Client: The site on this DUF4142 domain-containing protein, from a Bryobacterales bacterium, is largely helical and mixes greasy side chains with charges of both signs. How can a binder cover the former without burying the latter unpaired?

The target is: MRSLWKLAPAMLCAAALLAADTDSQASLKDMAQKLITESRATREMAMQIAEQLRKSADTAAVRDQIPVLEQHAASIRQLINELESKGTTLTSRQRQQLETARKVAEILNVFIETKKQMLASVTSPRERDTVRYQAIGVAQRAEIIEKTISKLGL

My starting minibinder, 73 residues long, is: MSKKEKLKRFLMKLLQELDRATYAIFQIIFDRLDDDDDDDDENEKIQEVIDIIIKIYKKAEKAIMKMLKKLSK

The predicted pose of the binder on its target:
Amino acid sequence: MRSLWKLAPAMLCAAALLAADTDSQASLKDMAQKLITESRATREMAMQIAEQLRKSADTAAVRDQIPVLEQHAASIRQLINELESKGTTLTSRQRQQLETARKVAEILNVFIETKKQMLASVTSPRERDTVRYQAIGVAQRAEIIEKTISKLGL
Amino acid sequence: MSKKEKLKRFLMKLLQELDRATYAIFQIIFDRLDDDDDDDDENEKIQEVIDIIIKIYKKAEKAIMKMLKKLSK
């Protein structure tokens, strides 16, 4: 992996958000697309974690991935908040759909935060299976967010 | 297997089943929202059901995780 990969995950998130600010209608559409992309990335990463836990007793690599998963979940919440804040032209129905997505994203954060402690103390295959199924639960919630935002019609 | 380990296993299984049930309920709700009926009253009621489900899920998971933390010490 090249050294550019280490430089600025936070800067990439900030740059993406700033790029979405150039035109209010195009900005809403761009934010919705970034939110869809981020939700897919979250689902894919959660499924990767689930697969690693299925294949291997070594949980150290999975522990190192949890902060990245947290960054994805935080980015999802930031994009939803920005859509709600900058979406003065959103209909009442679209605002309700964003509220649903925000509530599901809140569950994602609870899921990830709570499960970190389990991963730190996993000692058995059954405990590993529980964390694996919880990673699938993260992927499922990210899928719900993606579907909800796709149906906004932006 | 100790009583402590048995309870821990039960709580982990319970958490897994809670997650599955919540996902299934959300799938049913999203299939309903996909209908082209523009009934604002129905949509408002669906949002209230979503709020209740999320509240129940968060309380149940928090309680289960709290007990699991005590059993891990």

Consultant: It has to match that patchwork residue by residue. The structures and binding effects here are model predictions, so experiments might disagree.

Client: Each trial is compared with the best design so far, the reference. Would you class L33A as affinity-enhancing, affinity-reducing or neutral?

Consultant: Neutral, by prediction. The mutation shortens a side chain in binder helix 1, but neither version docks convincingly, so there are no contacts to interpret. The starting design remains the reference.

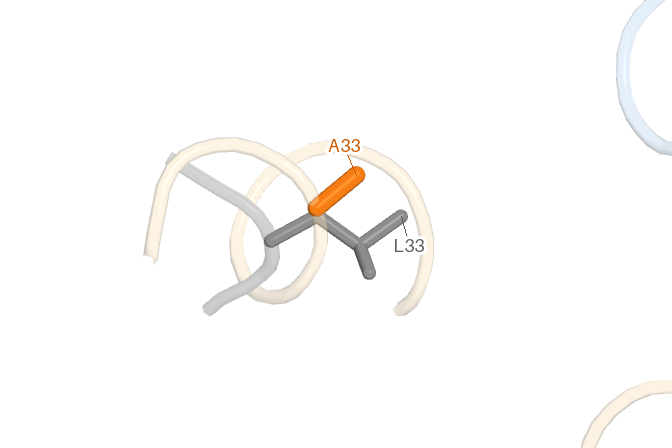
L33A, with no target residue near enough to draw; close-ups show the old side chain in gray, the new in orange and target residues in blue. These views use one predicted model apiece and draw its polar contacts as dashes; only those that persist from model to model count as bonds in the text.

Client: Verdict on E61S?

Consultant: Predicted to be beneficial, so it becomes the reference. The binder now takes a credible position, with S61 in helix 2 grazing target V110 and T114. Removing a long, charged side chain may let the helix settle against that uncharged patch.

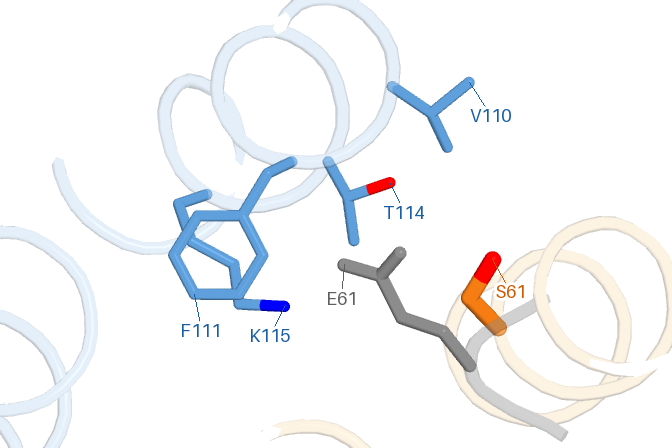
E61S beside target V110, F111, T114 and K115.

Client: I'm considering ordering I53L. Does it bind better or worse?

Consultant: Neither, in the model. Both isomers at this helix 2 position lack a lasting contact with the target, and the reference stays.

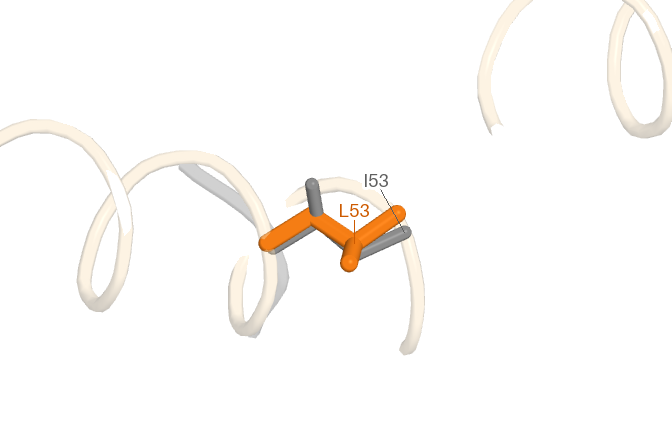
I53L, with no target residue in drawing range.

Client: I need something at least as good as the reference. Does E5Q clear that bar?

Consultant: It is expected to match the reference without replacing it. This spot early in helix 1 makes no stable target contact, charged or neutral.

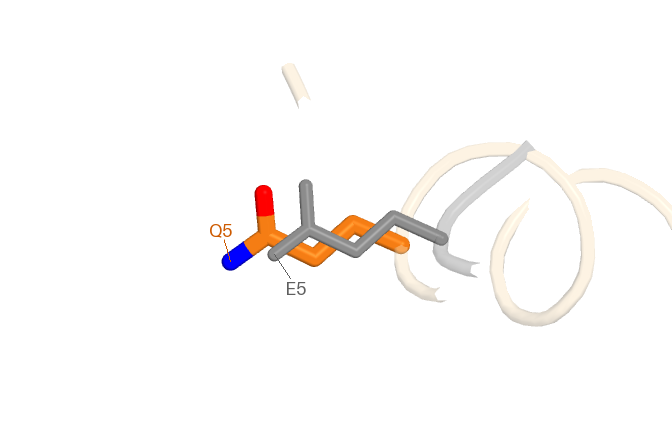
E5Q, with no target residue close enough to show.

Client: If the binder carried D37S, would binding get stronger?

Consultant: No, computed binding stays about the same. Neither side chain at this loop position engages the target. Binder Q47 loses a hydrogen bond to the backbone of target Q96, at no evident cost. The mutation is not kept.

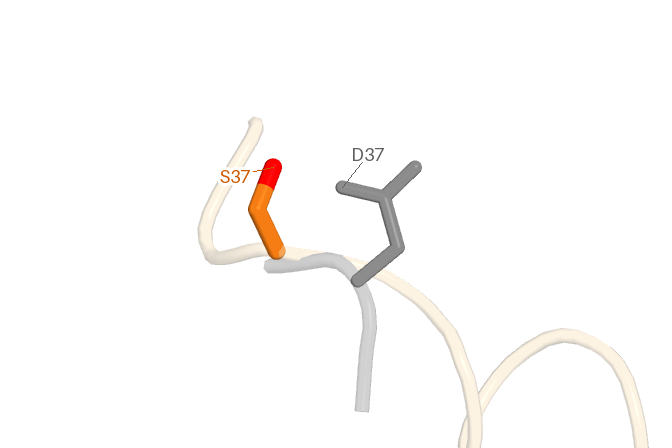
D37S, with no target residue nearby to draw.

Client: Does L33I impair binding?

Consultant: No, predicted binding is intact. Binder L33 rests against target T100, whereas isoleucine only skims Q96, Q97 and T100, and binder Q47 again loses its bond to the Q96 backbone. A different hydrophobic shape seems tolerable here, but leucine stays.

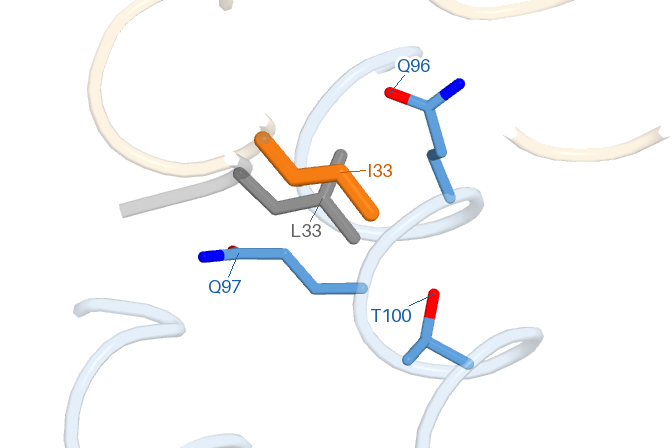
L33I near target Q96, Q97 and T100.

Client: How would you classify F30K/K69R?

Consultant: Strongly affinity-enhancing in the prediction, and both mutations enter the reference. In helix 1, F30 lay against target T148 and K151. K30 instead lies along E143 and I144 and forms a salt bridge with E143, despite the like charge of target K147 nearby. Lysine suits such a spot, with a greasy stem and a charged tip.

The helix also shifts: binder Y23 leaves target I144 for I136 and Q140, and binder F26 meets target R141. Position 69, in helix 2, just brushes target Q117 before and after. The contacts point toward K30, but neither mutation is tried alone.

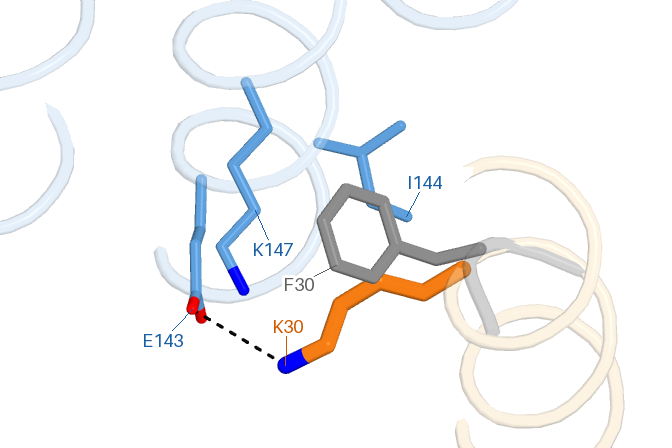
F30K with target E143, I144 and K147, the old binder overlaid on the new pose.

Client: Your verdict on Y23F/I54V?

Consultant: Detrimental, the model says, so neither is kept. In helix 1, F23 preserves tyrosine's packing against target I136 and Q140 and its backbone hydrogen bond to Q140. In helix 2, I54 touches target E106 and I107, but valine reaches only I107. Binder R20 and F26 also lose hold of target Y133 and R141, respectively. Thinner packing at 54 is a plausible cause, though this pair cannot establish it.

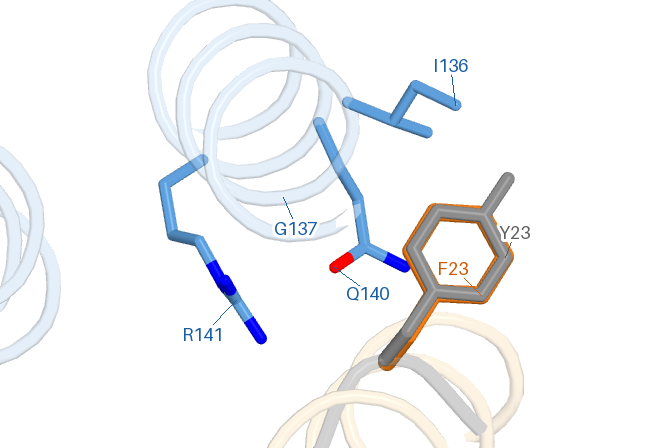
Y23F among target I136, G137, Q140 and R141.

Client: Should I expect better or worse binding if I order M12W?

Consultant: Better, by prediction, and it becomes the reference. Methionine in helix 1 contacts target M118, E127 and T130. Tryptophan keeps those, extends to S121, V122 and V131, and hydrogen-bonds to E127. Its broad ring, with an NH donor, appears well suited to a greasy patch with an acidic edge. Nearby, binder K8 gains a hydrogen bond to target T123.

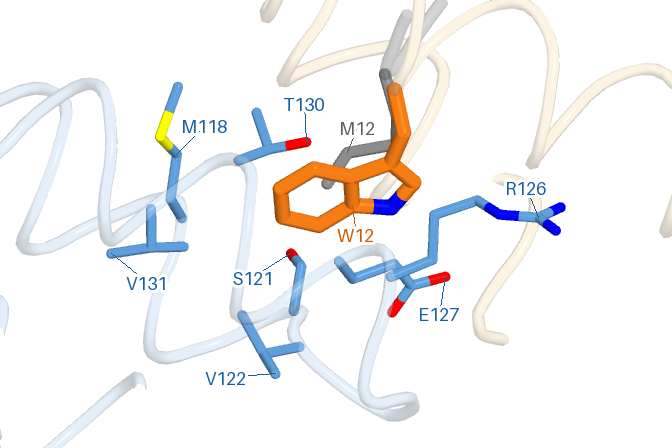
M12W with target M118, S121, V122, E127, T130 and V131.

Client: Is R20D at least as good as the reference?

Consultant: No, it is predicted to fall far short, so arginine stays. R20, in helix 1, only grazes target Y133, and aspartate has no steady partner. The hydrogen bonds from binder K8 to target T123 and from the binder's Y23 backbone to target Q140 disappear, while other contacts form. Reversing the charge beside the binder's own acidic residues may unsettle the helix, since the faint Y133 contact hardly explains so large a drop.

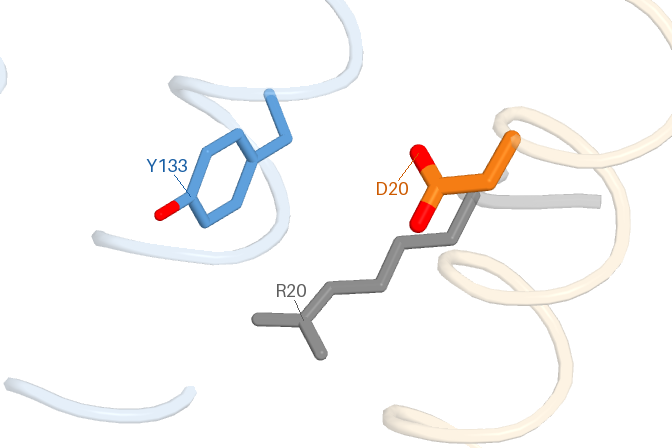
R20D near target Y133.

Client: Would D38E strengthen binding?

Consultant: No, it should stay about the same in the model. The loop aspartate lightly touches target R93, and with glutamate the binder's backbone hydrogen-bonds to it. A bond from a probably mobile loop may be worth little. The reference is unchanged.

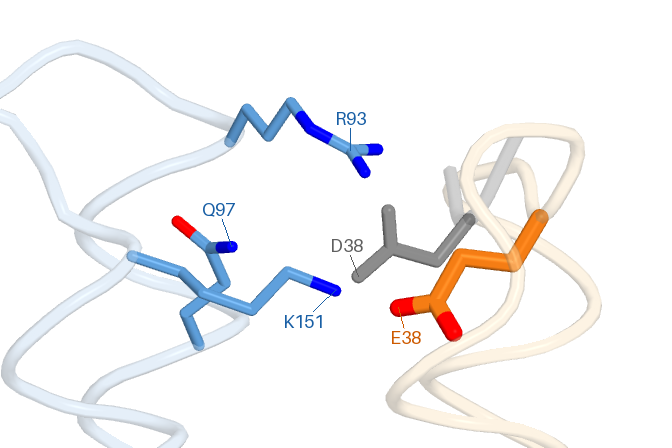
D38E near target R93, Q97 and K151.

Client: Does I54V on its own impair binding?

Consultant: Yes, predicted binding is impaired, so isoleucine stays. Valine again keeps target I107 and loses E106. Farther off, binder K8 loses its links to target T123 and E127. Isoleucine's extra carbon probably helps seat helix 2. This mutation could account for the earlier paired decline, leaving the effect of Y23F unresolved.

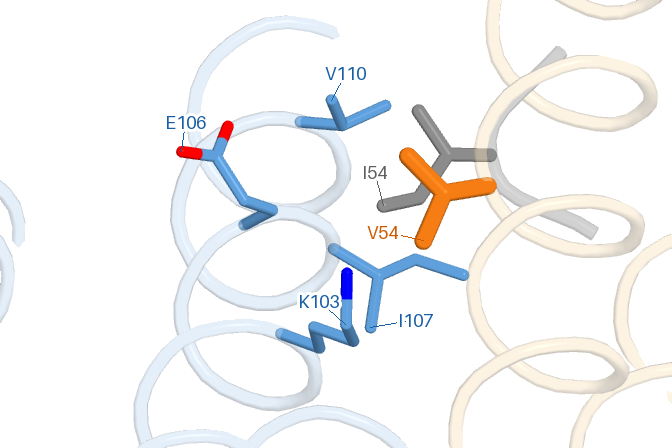
I54V with target K103, E106, I107 and V110.

Client: Which class does D51S fall into?

Consultant: Neutral, as computed, and it is not adopted. D51 in helix 2 packs against target K103 and forms a salt bridge with it, but also sits near the acidic E106. Serine hydrogen-bonds to K103 instead. Giving up an attraction and a repulsion together may roughly cancel.

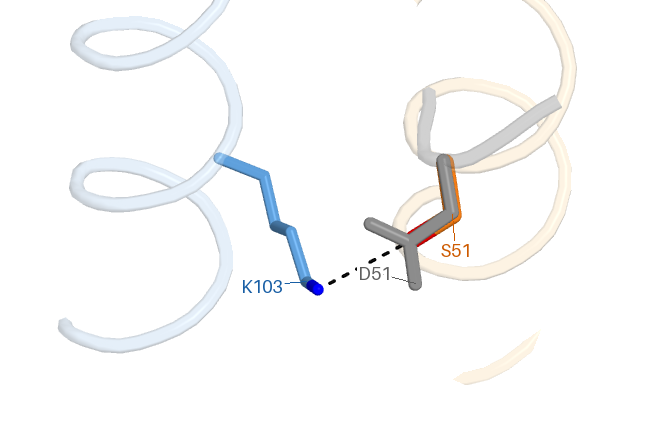
D51S beside target K103.

Client: And the verdict on N43S?

Consultant: Predicted to be neutral. N43 in helix 2 leans on target Q96 and hydrogen-bonds to T100, while serine scarcely reaches either. Binder Y57 also loses its bond to target Q134. These polar contacts seem dispensable, perhaps because water can replace them. The reference stands.

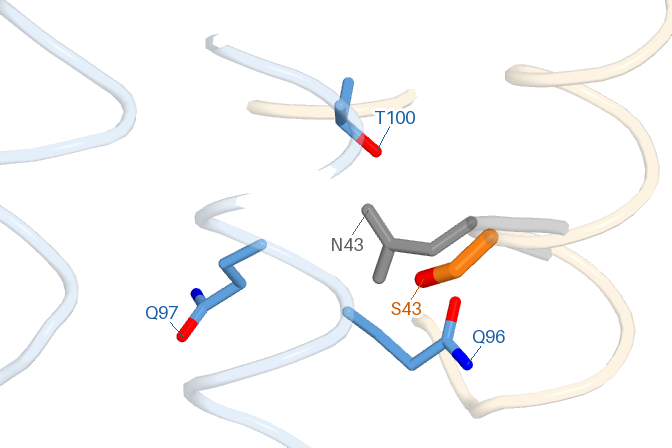
N43S near target Q96, Q97 and T100.

Client: Suppose I order W12F/D37E. Better or worse?

Consultant: Much worse, by prediction, and neither is carried forward. Phenylalanine retains most of tryptophan's packing but misses target V131 and cannot hydrogen-bond to E127. Farther along helix 1, binder D19, T22 and Y23 lose contacts with target Q134, F111 and Q140, respectively. Loop position 37 stays out of contact and tolerated serine earlier, so W12F is the likelier cause, though it is not isolated.

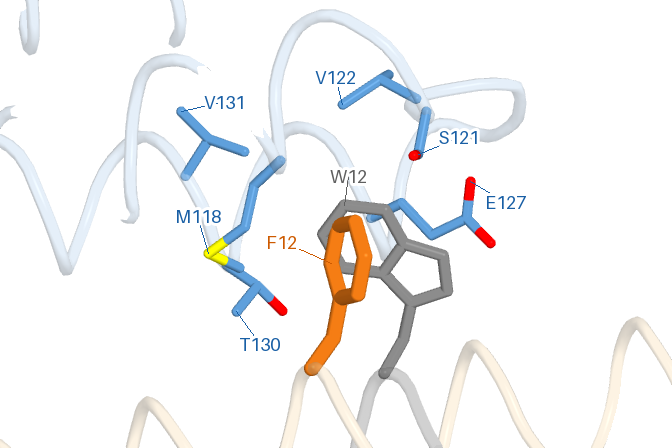
W12F with target M118, S121, V122, E127, T130 and V131.

Client: Does L33K measure up to the reference?

Consultant: No, its predicted binding falls far below. L33 packs against target T100, and its backbone hydrogen-bonds to target K151. Lysine loses both and merely brushes target R93. The pose shifts, and even distant binder W12 loses its bond to target E127. Alanine was neutral before the binder docked reliably, and isoleucine was neutral in an earlier reference, so the trouble may be a positive charge among the target's basic residues.

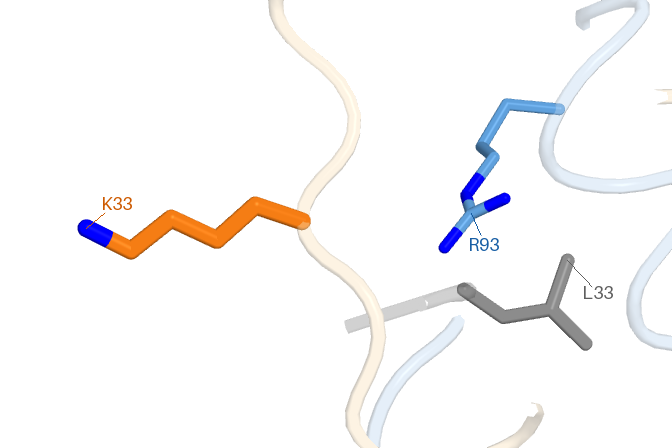
L33K with target R93, the old binder overlaid on the new pose.

Client: Which design comes out best overall?

Consultant: The one carrying M12W/F30K/E61S/K69R, which has a confidently modelled interface and is predicted to bind far better than the start.

Its sequence is: MSKKEKLKRFLWKLLQELDRATYAIFQIIKDRLDDDDDDDDENEKIQEVIDIIIKIYKKASKAIMKMLRKLSK

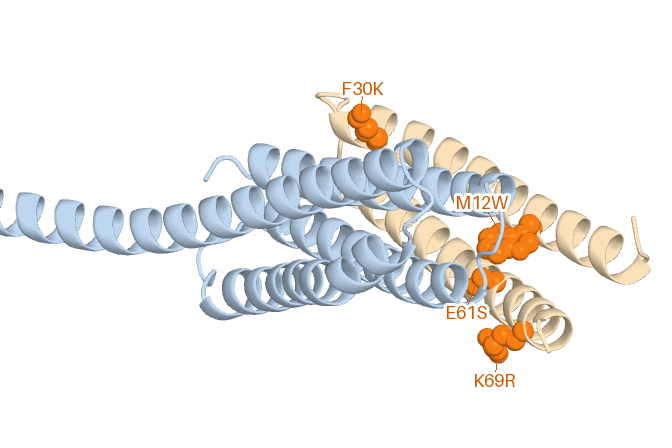
The whole final complex, with the target pale blue, the binder pale orange and side chains that differ from the start as orange spheres.

Client: So what does this target want from a binder?

Consultant: The predictions favor two helices with nonpolar contacts edged by matched polar groups. On binder helix 1, they favor tryptophan at 12, covering target M118, V122 and V131 and bonding to E127. Lysine at 30 pairs with target E143, though its benefit is seen only together with R69. Arginine is preferred to aspartate at 20, and an uncharged side chain at 33.

On helix 2, they favor isoleucine at 54 against target E106 and I107, and a small serine at 61. Binder F26 and Y57 supply aromatic packing against target I107 and F111, respectively, but are never varied. Binder positions 5, 37, 38, 43, 51 and 53 tolerate the individual changes tried.

The predictions argue against aspartate at 20, lysine at 33, valine at 54 and, with less certainty, phenylalanine in place of tryptophan at 12.